# Nanobody variants against a Trichomonas vaginalis thioredoxin family protein

The nanobody covered a patch of loops and helices on a thioredoxin family protein from *Trichomonas vaginalis*, where an exposed tryptophan lay beside aliphatic residues and a run of acidic side chains. All structures and binding outcomes here were computed, with no measured affinities behind them.

Target sequence: MKEDPAVKTFKGTFEELKALVQQSHKLFVVDFFANWAIPSKRLLPHLSEIAKEHPDVEVIRIDIDKNEDISDHYQIVSVPHIKLLKSVTNNDFMEVAFVNGCQPDAIRSKIAQFN

Starting nanobody: QVQLVESGGGLVQAGGSLRLSCAVSGRTSNIVRVGWFRQAPGKEREFVATISWRSGSALYADSVKGRFTISRDTAKNMVFLQMNSLKIEDTALYYCAVLDSDKDSDEDREFGFDYWGQGTQVTVSS

This is the structural model for those sequences.
Amino acid sequence: MKEDPAVKTFKGTFEELKALVQQSHKLFVVDFFANWAIPSKRLLPHLSEIAKEHPDVEVIRIDIDKNEDISDHYQIVSVPHIKLLKSVTNNDFMEVAFVNGCQPDAIRSKIAQFN
Amino acid sequence: QVQLVESGGGLVQAGGSLRLSCAVSGRTSNIVRVGWFRQAPGKEREFVATISWRSGSALYADSVKGRFTISRDTAKNMVFLQMNSLKIEDTALYYCAVLDSDKDSDEDREFGFDYWGQGTQVTVSS
């Protein structure tokens, strides 16, 4: 599946990701993915559904091979790995939850808990 | 413009060990990731392990975690797969593959990897 307008592929640096999350009041659902991992490919249509169910949430994808500074920062050791990020005080952001693997209903549950 | 030659396959008893090698040659300046994949008869090709060329960070399929170790030698353009505690279900043709930064890897059939070797056979007997 080609790029879905509801699920955008992020192509910036870690500092640009930080700025994106800090400037938004939305919950960010961030899918760390790899094209070589079948579970990552399987997750994408489910992320499209989740993004449409929650227009108040920002759903993005980060290719671990094209964003090595970000994937190294988070020490990504499995894919897909889904982080939920929110802005906090002091011009920073925090990870409020994560999900490992292709688990769409777990992602939905975390969104309900932290949105 | 990247060539891959796997070696080190063979026949081994269950519980044994084997070390696969992948020699990478040609235009190697844009290697992002090298991986091992395998295909058993009648099954689809599956991911086994990958290693980042820059950082050396490795990722593994759940079925091989704790038993297999991927490593690389960037000076020699070599990638290795140490396979321990081998099981009959590890029997497969093992492929080395390279992900290159200059290629658009949106095509799903090859797991997004751009160059592939011809494979080396691993056969695990009881």

Residues are numbered sequentially along each chain, without an antibody numbering scheme. Initially, the binder's Arg33, Phe47, Thr50, Leu59, Phe111 and Phe113 surrounded target Trp36. Binder Arg33 and Arg54 formed salt bridges with target Asp65 and Asp72, respectively. Each variant was compared with the parent sequence, meaning the best design up to that point.

## 1. Ser105Asn/Gly112Leu

These CDR3 changes were predicted to boost binding. Gly112 had only grazed target Asn35, whereas leucine rested against target Trp36, which lost its packing and backbone hydrogen bond with binder Phe111. Ser105 had brushed target Asn35 and Lys66, but asparagine found no stable partner. Leucine's nonpolar contact was the likelier benefit, although it was not tested alone. This variant became the parent sequence.

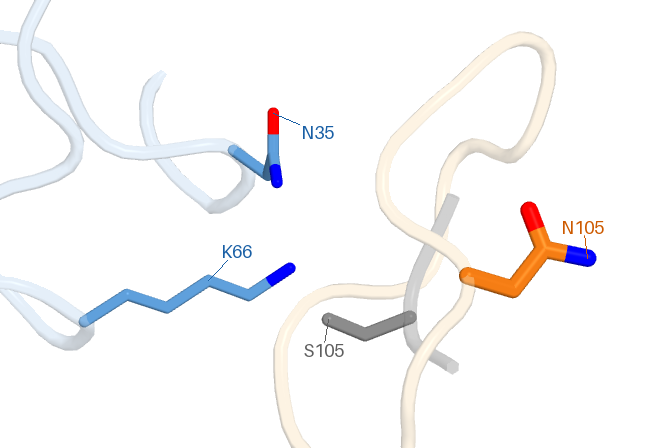
Ser105Asn near target Asn35 and Lys66, with the old side chain gray, the new one orange and target residues blue. Dashes in these pictures mark polar contacts in a single prediction; the text counts only contacts that most of the models share.

## 2. Leu99Tyr/Phe113Leu

This CDR3 pair was predicted to diminish binding sharply. Leu99 had lain against target Asp65 and Phe113 against target Trp36, but the variant could not be placed reliably. Crowding by tyrosine or reduced coverage of the tryptophan might have been responsible. Neither change was kept.

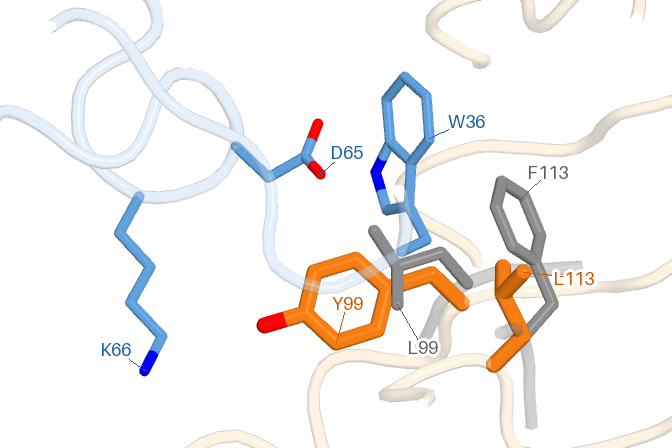
Leu99Tyr/Phe113Leu with target Trp36, Asp65 and Lys66.

## 3. Asp108Arg/Leu112Ile

The variant was predicted to bind far worse and was dropped. In the parent's CDR3, Asp108 touched target Met1 and Leu112 met target Trp36. No dependable binding arrangement emerged afterward, so the charge reversal could not be separated from isoleucine's branching close to the backbone.

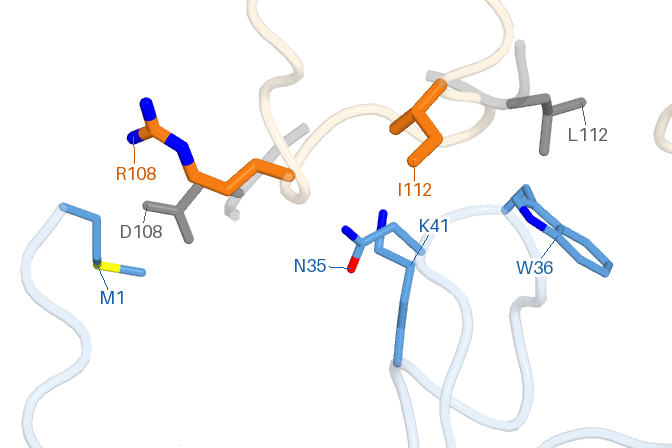
Asp108Arg/Leu112Ile laid onto the earlier design's pose, with target Met1, Asn35, Trp36 and Lys41.

## 4. Arg33Ile/Ser52Asn

Together these changes were computed to be strongly unfavorable. Arg33 in CDR1 had contacted target Trp36 while pairing with target Asp65, and Ser52 in CDR2 had only skimmed target Glu68. The variant's placement was uncertain, plausibly because isoleucine could not form the salt bridge. The parent stood.

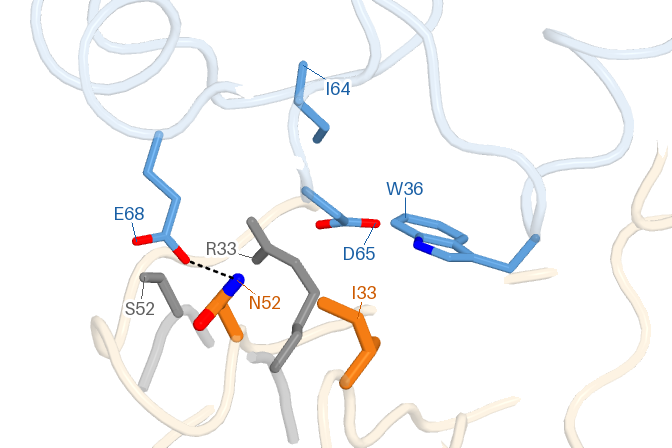
Arg33Ile/Ser52Asn with target Trp36, Ile64, Asp65 and Glu68.

## 5. Arg33Phe

This single change was predicted to diminish binding severely and was discarded. The model gave no trustworthy complex. A phenyl ring can pack against tryptophan but cannot offset a carboxylate's charge, suggesting that target Trp36 and Asp65 together needed arginine's combination of reach and positive charge.

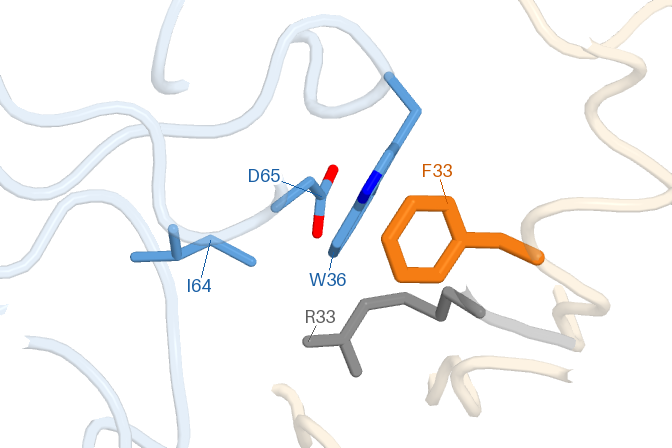
Arg33Phe with target Trp36, Ile64 and Asp65.

## 6. Thr50Ser/Ser55Gly

With these CDR2 changes, the nanobody was predicted to bind much worse. Lacking threonine's methyl group, Ser50 hardly reached target Trp36. Gly55 gave up serine's hydrogen bond to target Asp72 and merely grazed target Glu68. Binder Arg33 also lost its packing against target Asp65, and binder Arg54 its packing and hydrogen bond with Glu68, suggesting a wider loosening. Both changes were set aside.

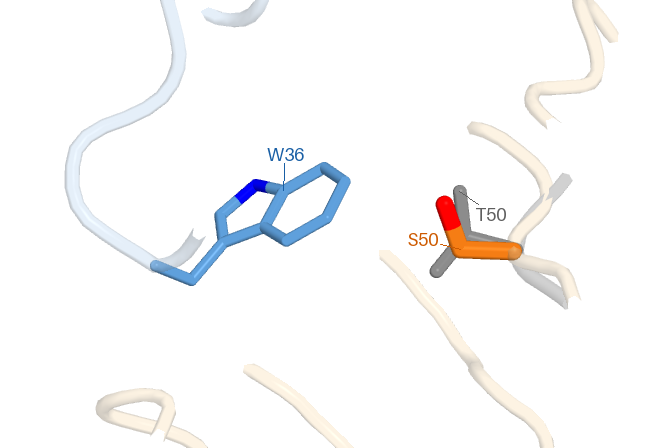
Thr50Ser beside target Trp36.

## 7. Ser57Met

Methionine at this CDR2 position was predicted to boost binding. Serine had scarcely reached target Ile76, while the longer side chain settled against target Gln75, probably covering previously unused surface. The change was carried forward.

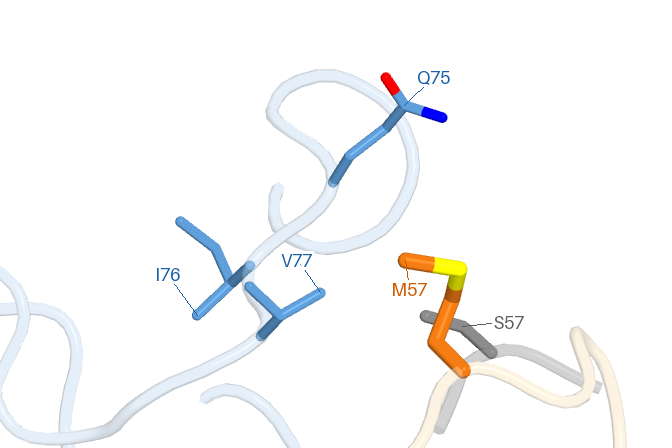
Ser57Met with target Gln75, Ile76 and Val77.

## 8. Asn105Gln

Predicted binding was essentially unchanged. Asparagine in CDR3 had made glancing contact with target Lys66, and glutamine made none consistently, as might be expected at the interface's edge. Asn105 stayed.

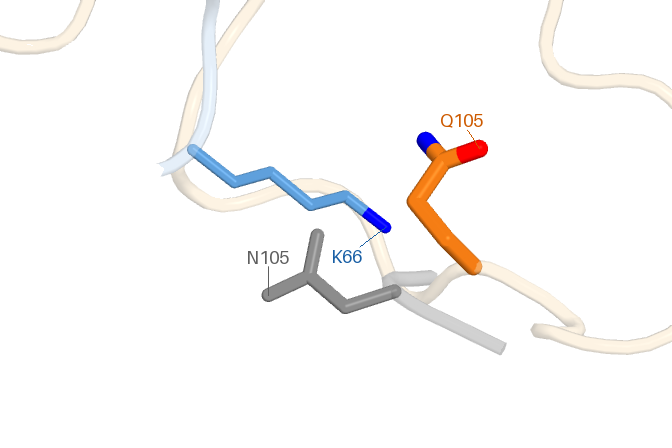
Asn105Gln near target Lys66.

## 9. Ser55Thr/Glu110Ser

This combination was computed to be unfavorable and was not retained. Thr55 in CDR2 lost serine's faint contact with target Asp72. In CDR3, Glu110 had brushed target Asn35 and Lys41, whereas serine packed and hydrogen-bonded with Asn35. Binder Ser52 gained a hydrogen bond to target Glu68, and binder Met57 reached Asp72. However, binder Arg54 moved its salt bridge from Asp72 to Glu68, which may have outweighed those gains.

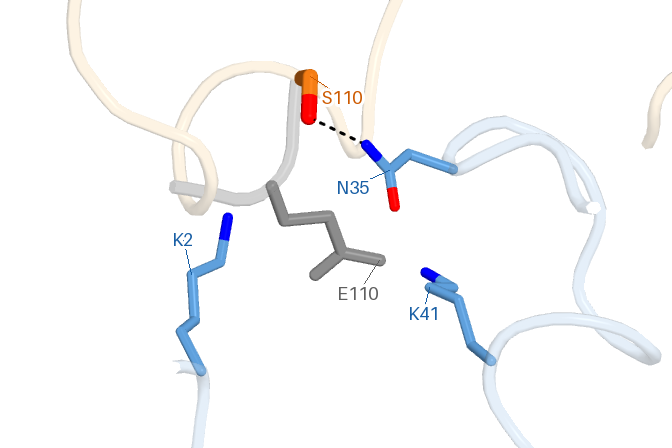
Glu110Ser with target Lys2, Asn35 and Lys41.

## 10. Asp108His

This change was computed to be roughly neutral. The CDR3 residue exchanged a marginal contact with target Met1 for an equally slight one with target Lys2, suggesting little dependence on its negative charge. The parent kept Asp108.

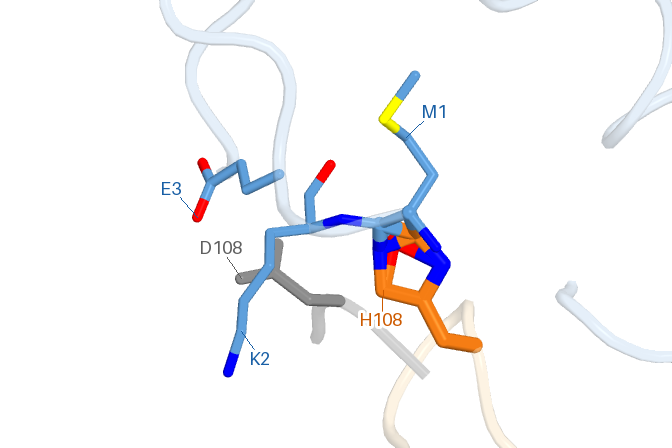
Asp108His with target Met1, Lys2 and Glu3, the old binder laid onto the new pose.

## 11. Met57Arg

The arginine variant was predicted to bind better. It preserved methionine's contact with target Gln75, extended to target Val77 and formed a salt bridge with target Asp72. A long chain ending in a positive charge apparently suited this boundary between nonpolar and acidic surface. Arg57 entered the parent sequence.

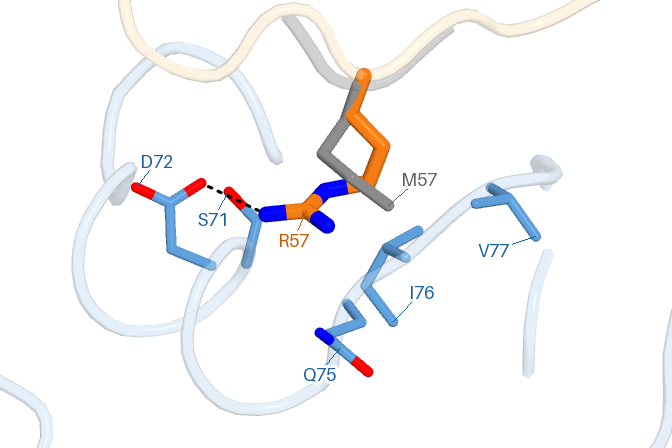
Met57Arg with target Ser71, Asp72, Gln75, Ile76 and Val77.

## 12. Asp104Ile/Phe113Val

These CDR3 changes were predicted to diminish binding. Asp104 had only grazed target Lys66, while isoleucine lay against both target Asp65 and Lys66, and binder Ser52 gained a hydrogen bond to target Glu68. Valine, however, largely lost phenylalanine's contact with target Trp36. Uncovering that ring may have cost more than the new contacts supplied. The parent was unchanged.

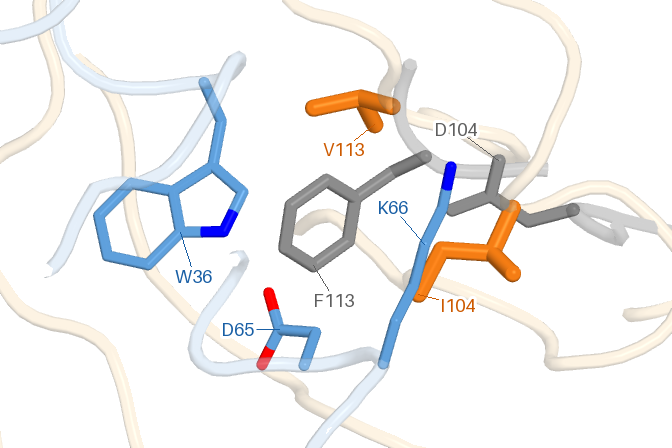
Asp104Ile/Phe113Val with target Trp36, Asp65 and Lys66.

## 13. Phe111Ile/Phe113Met

This CDR3 pair was computed to be favorable. Both replacements contacted target Trp36, as the phenylalanines had in the parent, and the backbone of binder Arg109 gained a hydrogen bond to target Lys41. The less bulky side chains perhaps let the loop settle more closely, though neither could be credited alone. Both were carried forward.

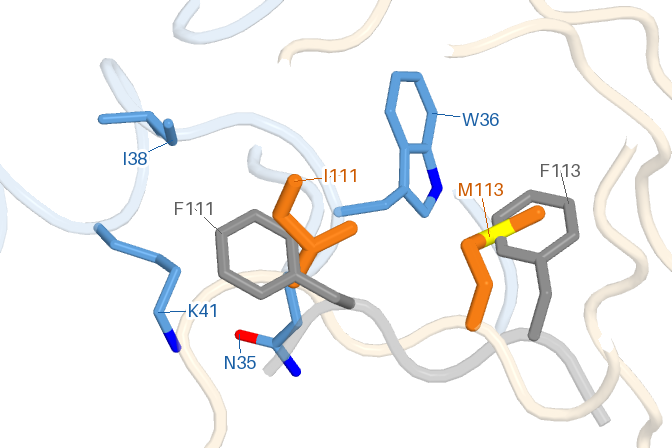
Phe111Ile/Phe113Met with target Asn35, Trp36, Ile38 and Lys41.

## 14. Asn105Phe/Leu112Phe

The variant was predicted to bind about as well as its parent, which was retained. Phe105 replaced a slight contact with target Lys66 with packing against target Asn35. Leu112 by now lay against Asn35 with a backbone-to-backbone hydrogen bond, and phenylalanine preserved both interactions. Extra aromatic surface seemed to offer little beside this polar residue.

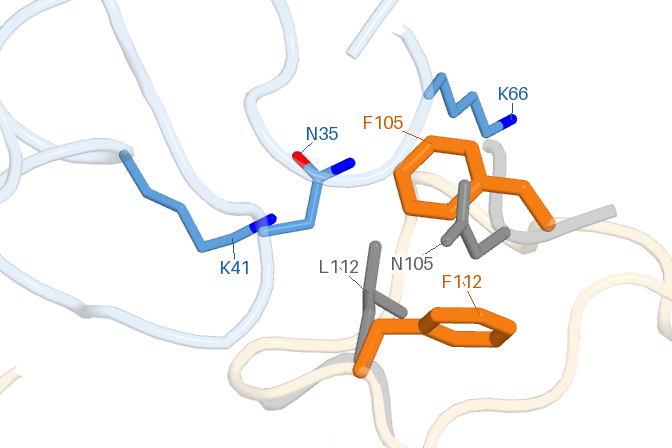
Asn105Phe/Leu112Phe with target Asn35, Lys41 and Lys66.

## 15. Thr50Leu/Arg109Leu

These changes were predicted to diminish binding greatly and were not adopted. Leu50 in CDR2 still touched target Trp36, while Leu109 in CDR3 kept the backbone hydrogen bond to target Lys41 and reached target Met1. Binder Asp106 gained a salt bridge with target Lys66. Binder Ile111 left Trp36, however, and binder Leu112 shifted its packing from target Asn35 to Trp36. Crowding around the ring was possible, but the contacts did not explain so large a loss.

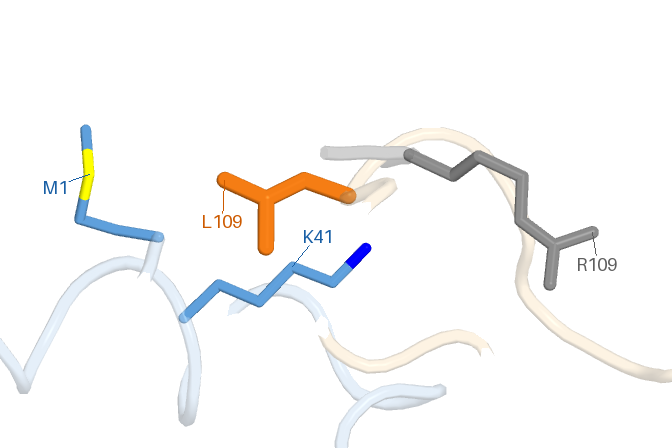
Arg109Leu with target Met1 and Lys41.

## 16. Arg33Asp

Reversing this CDR1 charge was computed to be highly unfavorable. Arginine's salt bridge and its contact with target Trp36 gave way to a carboxylate near target Asp65 and Glu68, where repulsion was likely. Binder Leu59 also left Trp36, and binder Arg57 traded target Val77 for target Ser71. Arg33 remained.

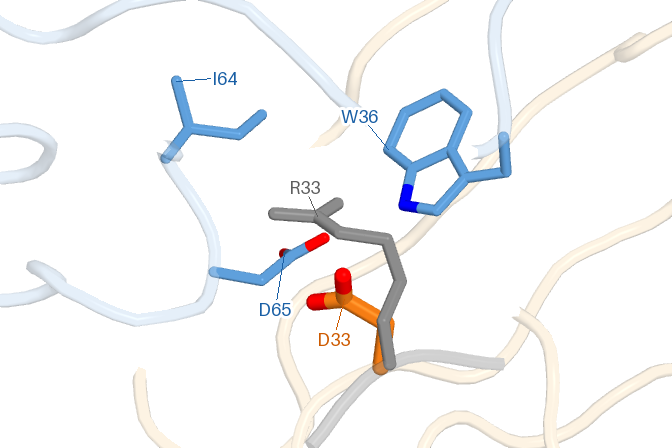
Arg33Asp with target Trp36, Ile64 and Asp65.

## 17. Arg54Tyr/Ile111Asp

This variant was predicted to bind worse and was dropped. Arg54 in CDR2 had lain along target Glu68, hydrogen-bonded to its backbone and paired with target Asp72. Ile111 in CDR3 had covered target Trp36. Neither replacement held a lasting contact, consistent with lost charge pairing and nonpolar packing. Binder Arg109 also lost its bond to target Lys41, and binder Leu112 shifted its packing from target Asn35 to Trp36.

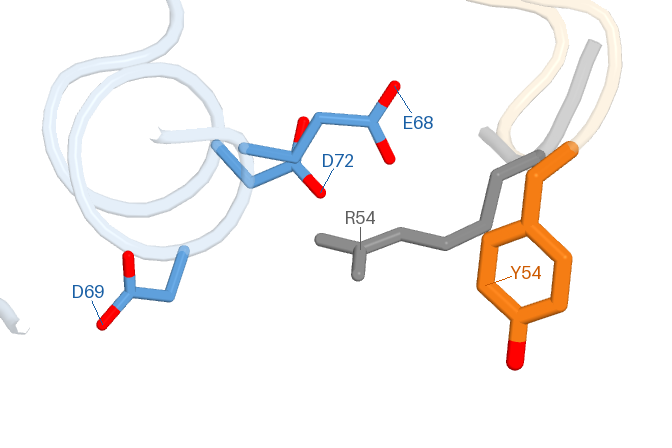
Arg54Tyr with target Glu68, Asp69 and Asp72.

## The final design and the target's preferences

Variant 13 was the best overall, carrying Ser57Arg/Ser105Asn/Phe111Ile/Gly112Leu/Phe113Met relative to the start. It was predicted to bind far better than the starting nanobody, with a confidently modelled interface.

Final nanobody: QVQLVESGGGLVQAGGSLRLSCAVSGRTSNIVRVGWFRQAPGKEREFVATISWRSGRALYADSVKGRFTISRDTAKNMVFLQMNSLKIEDTALYYCAVLDSDKDNDEDREILMDYWGQGTQVTVSS

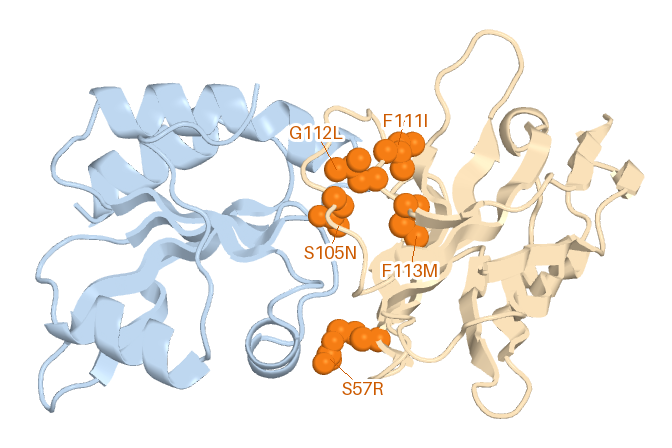
The final complex, with the target pale blue, the binder pale orange and side chains differing from the start as orange spheres.

The predictions favored a close, largely nonpolar enclosure for target Trp36, supplied by binder Phe37, Phe47, Thr50, Leu59, Ile111 and Met113. Leu59 also reached target Ile64 and Val77 through Val79, while binder Val32 and Leu99 flanked target Asp65. Backbone hydrogen bonds from binder positions 109 and 112 held CDR3 against target Lys41 and Asn35.

The acidic surface favored long, positive side chains: binder Arg33 at target Asp65, and binder Arg54 and Arg57 around target Asp72. Binder positions 105 and 108 tolerated some substitutions without predicted gain. The clearest change to avoid was replacing Arg33, whether with a nonpolar or an acidic residue. With less certainty, because the changes came in pairs, the predictions also argued against resizing Thr50, altering Ser55 or Leu99, removing the charge of Arg54, shortening position 113 to valine or placing an acid at 111.